Q: What surface does the binder cover on this target, a DUF3127 domain-containing protein from Planctomycetia?

Target sequence: MSDSTVSGQVLLIEPVRSFGQSGFRKRLVVIQQARGKTTNYVPLDFVGDACSSVDDLREGDVIRVTYRLSGRRWQRDETAEVRYFLSVEALSFDFVEDARPPARPSGGSERRASRNAQTADSPF

Starting binder: SRRERYLQIADALEGFLKELDKEGVTDPDEIIDRYMEFALDIGVMFYNLMKKGSNYVFEEEDGGLLYIPAKTPREAIEKAAEKLKNLQ

The two are predicted to dock like this:
Amino acid sequence: MSDSTVSGQVLLIEPVRSFGQSGFRKRLVVIQQARGKTTNYVPLDFVGDACSSVDDLREGDVIRVTYRLSGRRWQRDETAEVRYFLSVEALSFDFVEDARPPARPSGGSERRASRNAQTADSPF
Amino acid sequence: SRRERYLQIADALEGFLKELDKEGVTDPDEIIDRYMEFALDIGVMFYNLMKKGSNYVFEEEDGGLLYIPAKTPREAIEKAAEKLKNLQ
């Protein structure tokens, strides 16, 4: 059984939101995925301790995110409509080497901006 | 820890009540709607606030339930915050 993962390019990184003094923390990151002629957008919630890992992200980074689904149920009283909400909780991520360089080199490296995420960080 | 989690939730509930007061929100139906937005914002520690008979029921993500006797949702939230501060 494999972990649940989703990959995409970071489109948006919001500031940390805090709730109360003692630190419920949440940070939204949206990744995008090309789907033929359209773009799919996946909002990811980094919560608690995971918020600090987002400091390593920048718009444009290509990442693979390990996630779990968090479903919420809401009903204001026993006779009211029940509503369901879904969020994607990011547990961790890895940088993914850019697989679509302009030229088609062996190994899938982008032309110059290869991340080399599986080995070492670049100076940038 | 569980104790730290309860204190964090209580603090968030009190902050929510202070915002209602600053904005002059007193209508029970509006308070419940605002609470839903607030609860969605706090994520995995989401507490559903549901009126059930003479109680309001708070529901945790993991299925725990907190029953609070109250006549209004504001009273329910206030009592829940106090109760959470005192749990071990």

A: It covers two stretches of strand and loop. One presents the target's R17, F19, F24 and K26; the other runs from R72 through W74 to E78, with F85 nearby. The surface mixes aromatic rings with mostly positive charges. All structures here, and all judgments of whether binding rises, falls or holds, are computed rather than measured.

Q: Take I42L, N48D and M50Y. The binder's I42 rests on target F19, N48 lies against W74 and hydrogen-bonds to the Q75 backbone, and M50 spans Q75 to D77. Is this variant predicted to hold on any differently?

A: Yes, it loses hold. No reliable pose emerges, so the cause is uncertain, though a rigid tyrosine may fit the target's loop less readily than flexible methionine. The starting binder remains the working design.

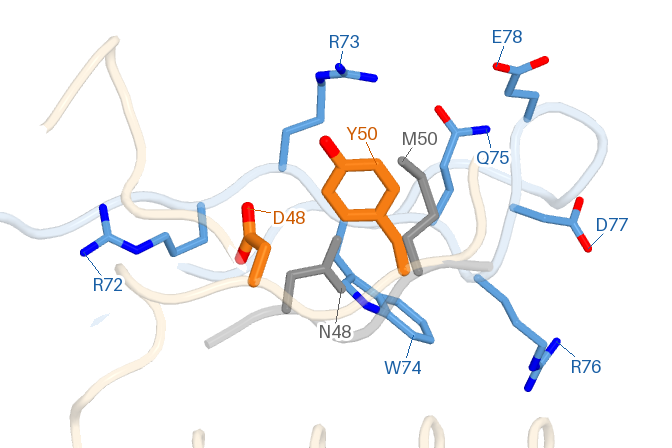
M50Y and N48D beside target R72 to E78, with old side chains gray, new ones orange and target residues blue. Throughout, dashed lines are the polar contacts of just the one model drawn; only those that persist from model to model count as bonds in the text.

Q: Next are V44L and K52Y. V44 grazes target R72, and K52 lies against target E78. Does predicted binding drop?

A: Yes, it drops, and the variant cannot be placed with confidence. Leucine may crowd the binder's loop, or tyrosine may be a poorer neighbor than lysine for an acidic residue.

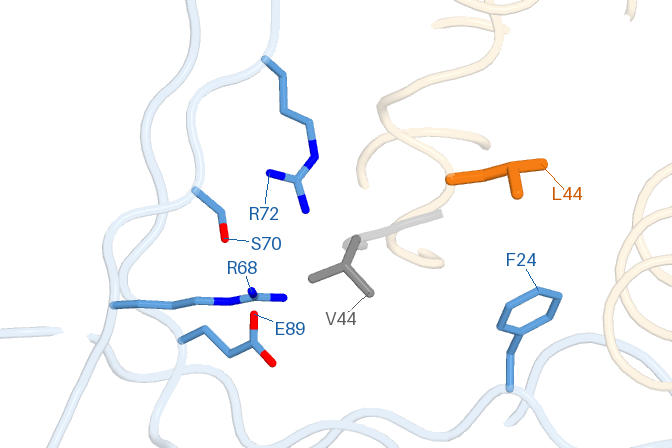
V44L near target S70 and R72, with the variant overlaid on the earlier pose.

Q: M36 sits on target W74 and F85, and G43 hydrogen-bonds to R72 through its backbone. How does M36K with G43A and N48Y fare in the prediction?

A: About equally, so the working design stays. The pose shifts: K36 still lies on both rings, though near the like-charged target R83, A43 only brushes R72, and Y48 rests on R73. Lysine's long hydrocarbon stem can plausibly stand in for methionine.

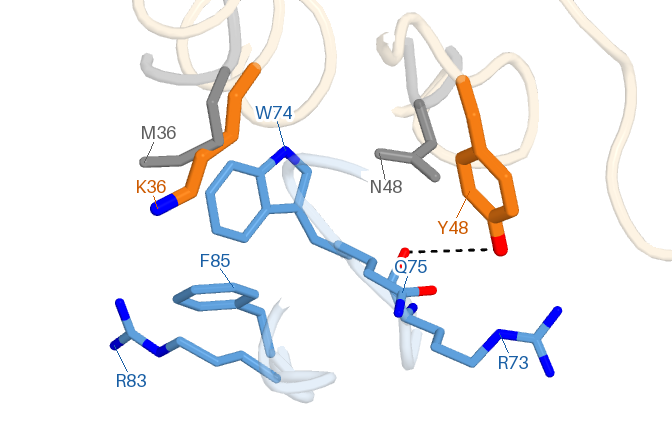
M36K and N48Y with target R73, W74, R83 and F85.

Q: Consider D11E, D29K and E61D. D11 touches target G20 and hydrogen-bonds to the Q21 backbone, D29 forms a salt bridge with R76, and E61 grazes R68. Does the variant gain or lose predicted affinity?

A: Neither, and it is not kept. E11 bonds to the target's S22 backbone instead, while K29 and D61 only skim R76 and R72. The salt bridge from position 29 seems dispensable, perhaps because the binder's D33 also pairs with R76 in the working design.

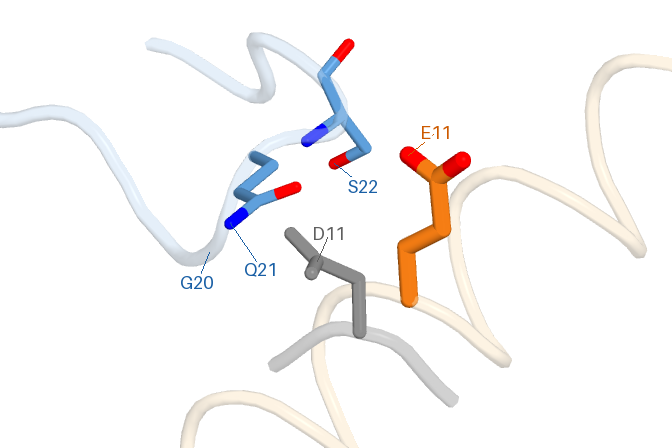
D11E beside target G20, Q21 and S22.

Q: F46 lies against target R72 and W74, and E59 pairs with R73. Do F46G and E59Q leave predicted binding better or worse?

A: Neither; it looks about equal, and the working design stands. G46 hardly reaches R72 and Q59 has no lasting contact. Neither the ring nor the salt bridge appears essential, although new packing of binder F38 on target F19 may compensate.

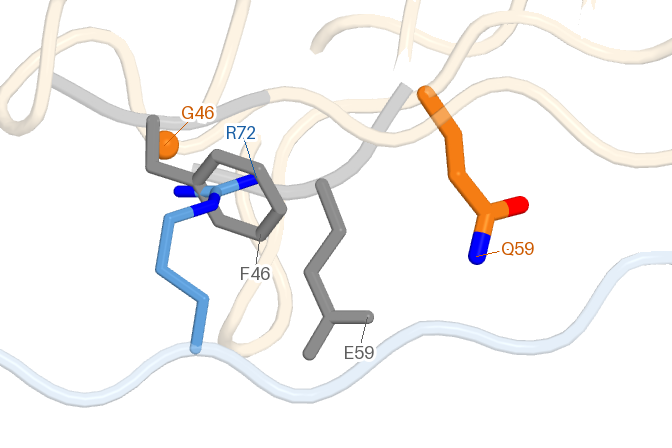
F46G and E59Q near target R72, with the old binder overlaid on the new pose.

Q: D41 pairs with target R17, touches F19 and bonds to K26 through its backbone. With D41E, plus M36L and N48I at the two positions on W74, does the modelled hold change?

A: Not really, so none is adopted. L36 covers target W74 and F85, E41 keeps R17 and F19 but not the K26 bond, and I48 only grazes W74. The first two substitutions preserve the original chemistry, which probably helps.

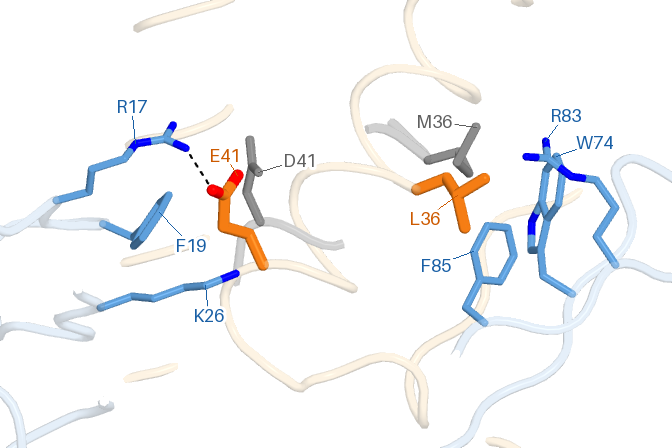
D41E and M36L with target R17, F19, K26, W74 and F85.

Q: N48S and M50F change the binder strand that runs along target W74 to D77. Is binding expected to drop?

A: Yes, with no dependable pose. Both aromatic replacements for M50 accompany a loss, but each comes with a change at 48, so the blame cannot be separated.

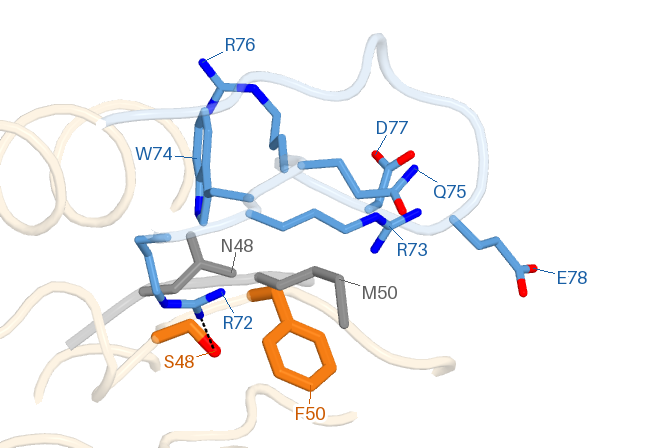
M50F and N48S alongside target R72 to E78.

Q: How does the model rate F46E with K52T, replacing the ring on target R72 and W74 and the lysine on E78?

A: It fares worse, and its placement is uncertain. Since F46 could be lost earlier without evident cost, suspicion falls on the added acid or the missing lysine.

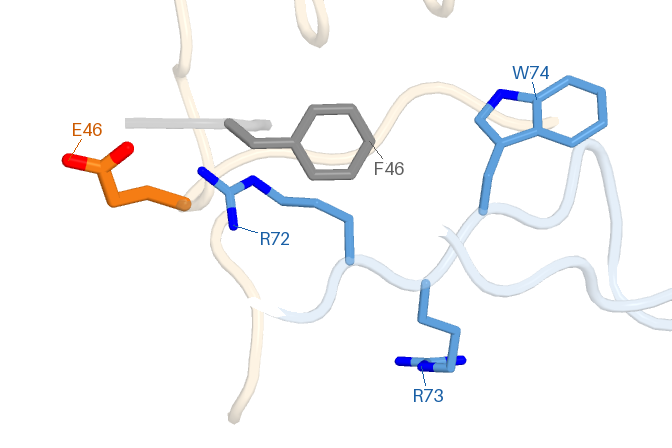
F46E near target R72, R73 and W74, with the variant overlaid on the earlier pose.

Q: I9 packs against target F24, and N48 engages W74 and Q75. Does I9V with N48F gain or lose predicted affinity?

A: It loses affinity, and no trustworthy pose shows why. Bulk at 48 is not a sufficient explanation, since a variant carrying tyrosine there held steady.

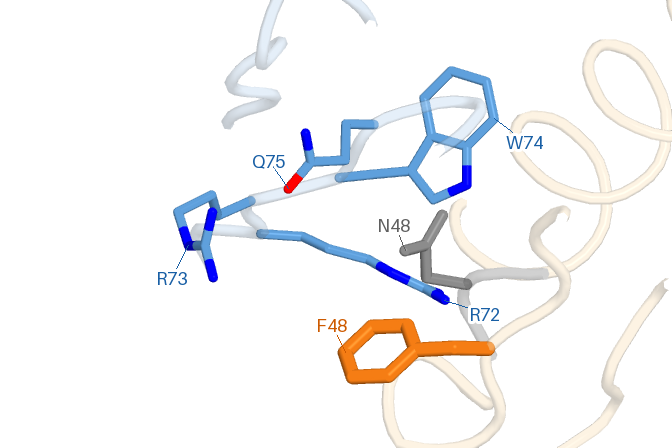
N48F beside target R72 to Q75.

Q: I42A and V44G shrink the residue on target F19 and the one grazing R72. Is predicted binding better or worse?

A: Better, and this becomes the working design. A42 touches both target F19 and F24, G44 skims S70 and R72, and binder A12 and F38 now reach F19. Some contacts go, including N48's packing on W74. Smaller residues may let the target's rings settle closer, consistent with the losses in variants carrying leucine at 42 or 44.

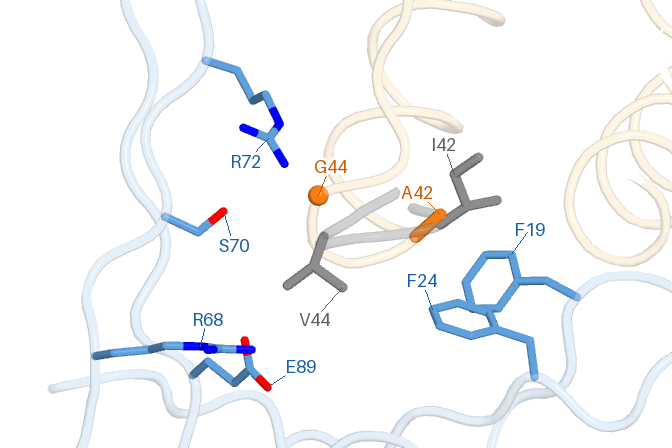
I42A and V44G with target F19, F24, S70 and R72.

Q: On that background, take D41E and K52D, at the residues pairing with target R17 and touching E78. Does the predicted hold change?

A: Yes, it weakens. E41 retains its contacts with R17, F19 and K26, but D52 puts a negative charge beside target E78. Repulsion is the likelier cause, since an earlier variant tolerated D41E.

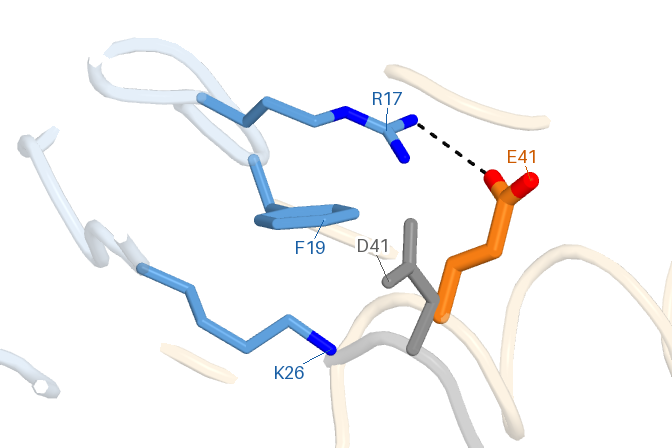
D41E with target R17, F19 and K26.

Q: The binder's E19 has no regular target contact, and K51 makes a backbone-to-backbone hydrogen bond with target R76. Does computed binding drop with E19Q and K51R?

A: No, it holds steady, and neither is carried forward. Q19 stays clear of the target and R51 keeps the bond, as suits an interaction made by the main chain.

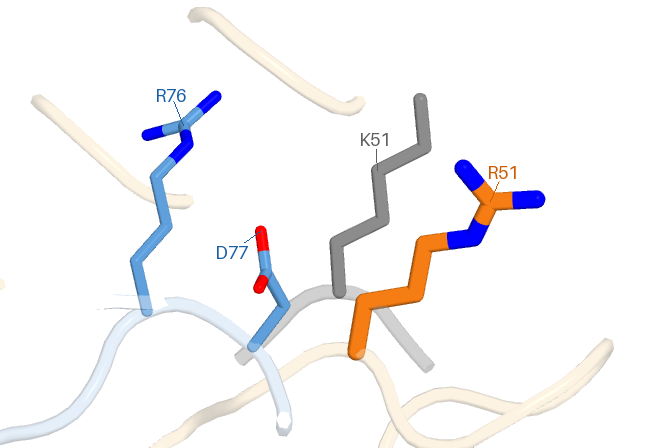
K51R beside target R76 and D77.

Q: N48 now only brushes target R73 to Q75, while K52 still lies on E78. How is N48S with K52D expected to fare?

A: Worse, without a reliable pose. Every variant that replaces K52 has lost ground, suggesting that lysine suits E78, though N48S may also contribute.

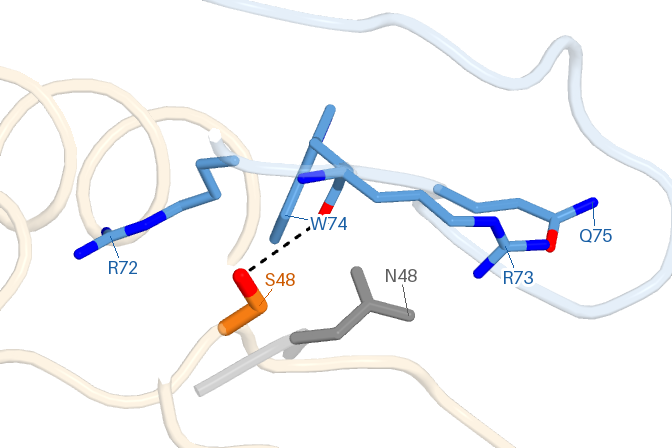
N48S near target R72 to Q75.

Q: Now I9S, L13I and F46R. At this stage I9 and L13 lack steady target contacts, and F46 rests on target R72. Is affinity predicted to rise or fall?

A: It rises, and all three enter the working design. S9 grazes target F24, and I13 stays out of contact. R46 lies against R72 despite their like charges and hydrogen-bonds to the target's G71 backbone. That bond may help, but no substitution here is isolated.

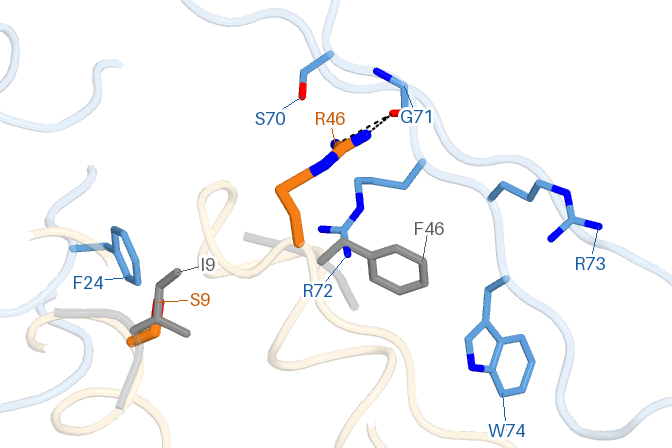
F46R and I9S with target F24, G71 and R72.

Q: L40 packs against target R72 and F85, R46 bonds to G71, and N48 skims R72 and R73. Do L40W, R46W and N48Y leave modelled binding better or worse?

A: Far worse. The pose shifts: W40 spreads onto target L86 and S87, W46 trades G71 for the terminal F124, and Y48 still only skims. Binder Q8 and D11 lose their contacts with target G23. The large rings probably displace the binder from a better fit.

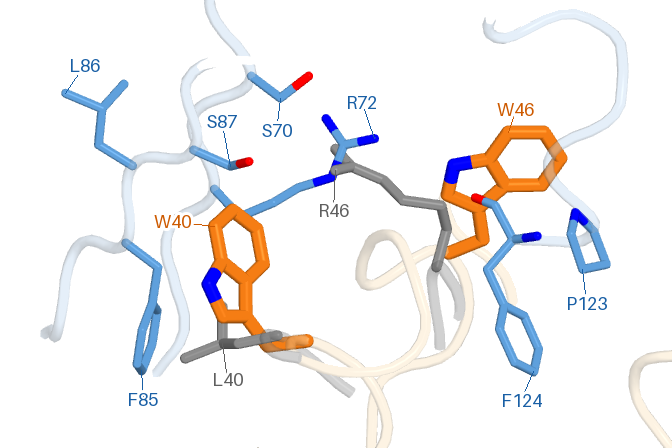
L40W and R46W with target R72, F85, L86, S87 and F124.

Q: I32 grazes target W74 and R76, M36 covers W74 and F85, and E61 now pairs with R72. With I32M, M36V and E61L, is the predicted hold any different?

A: Yes, it slips. In a shifted pose, M32 lies on target R76, V36 reaches W74 but not F85, and L61 has no steady contact. Short, branched valine may fill position 36 less well than leucine or lysine did, but the cause is unresolved.

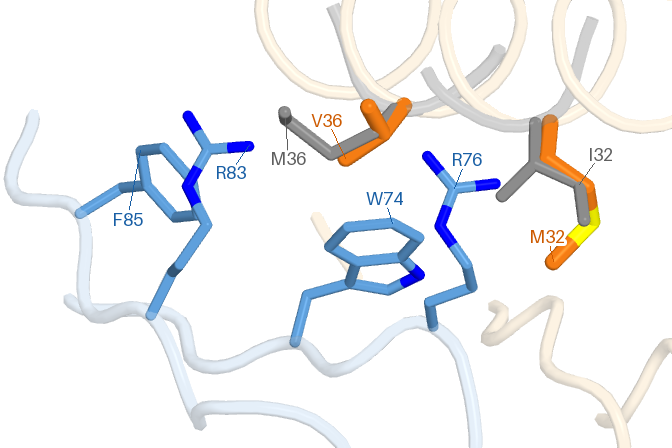
M36V and I32M with target W74, R76 and F85.

Q: M45 rests on target F24 and bonds to R72 through its backbone, while E61 forms that salt bridge with R72. Does predicted binding drop with M45L and E61V?

A: No, it climbs sharply, making this the working design. L45 keeps both contacts and V61 has no steady one. Binder N48 now hydrogen-bonds to target R72 and the R73 backbone and packs on W74. Leucine may seat the loop better, or R72 may be freed for N48. Losing the bridge cannot be the whole explanation, since the E61L variant lost it too and fared worse.

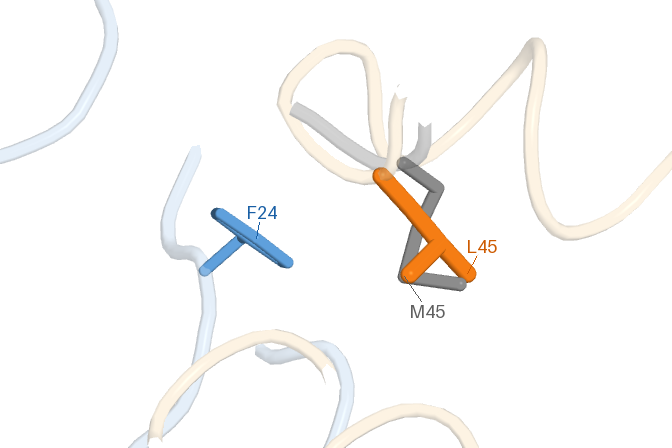
M45L against target F24.

Q: Which design comes out best overall?

A: That one, carrying I9S, L13I, I42A, V44G, M45L, F46R and E61V. It is predicted to bind far better than the start, with a confidently modelled interface.

Final binder: SRRERYLQSADAIEGFLKELDKEGVTDPDEIIDRYMEFALDAGGLRYNLMKKGSNYVFEEVDGGLLYIPAKTPREAIEKAAEKLKNLQ

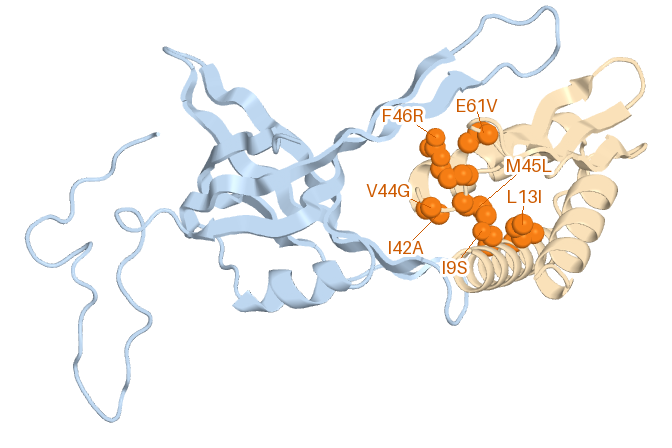
The final complex, with the target pale blue, the binder pale orange and side chains that differ from the start as orange spheres.

Q: What does this target want from a binder?

A: The predictions favor close nonpolar packing on its rings: binder F38 and A42 on target F19, A12 and L45 on F24, L40 on F85, and a side chain such as methionine at 36 on W74. They favor small residues at 42 and 44.

Around that packing, the favored design sets acidic D41 against target R17 and K26, and D33 against R76, while D11 bonds to the Q21 to G23 backbone. The binder's main chain from 43 to 53 hydrogen-bonds along target R72 to E78, supported by arginine at 46, asparagine at 48, flexible methionine at 50 and lysine at 52. Salt bridges from binder positions 29, 59 and 61 appear optional.

The predictions argue against an acid at 52, aromatic rings at 50, leucine at 42 or 44, and tryptophans at 40 and 46 together. Because substitutions always come in groups, these preferences remain inferences.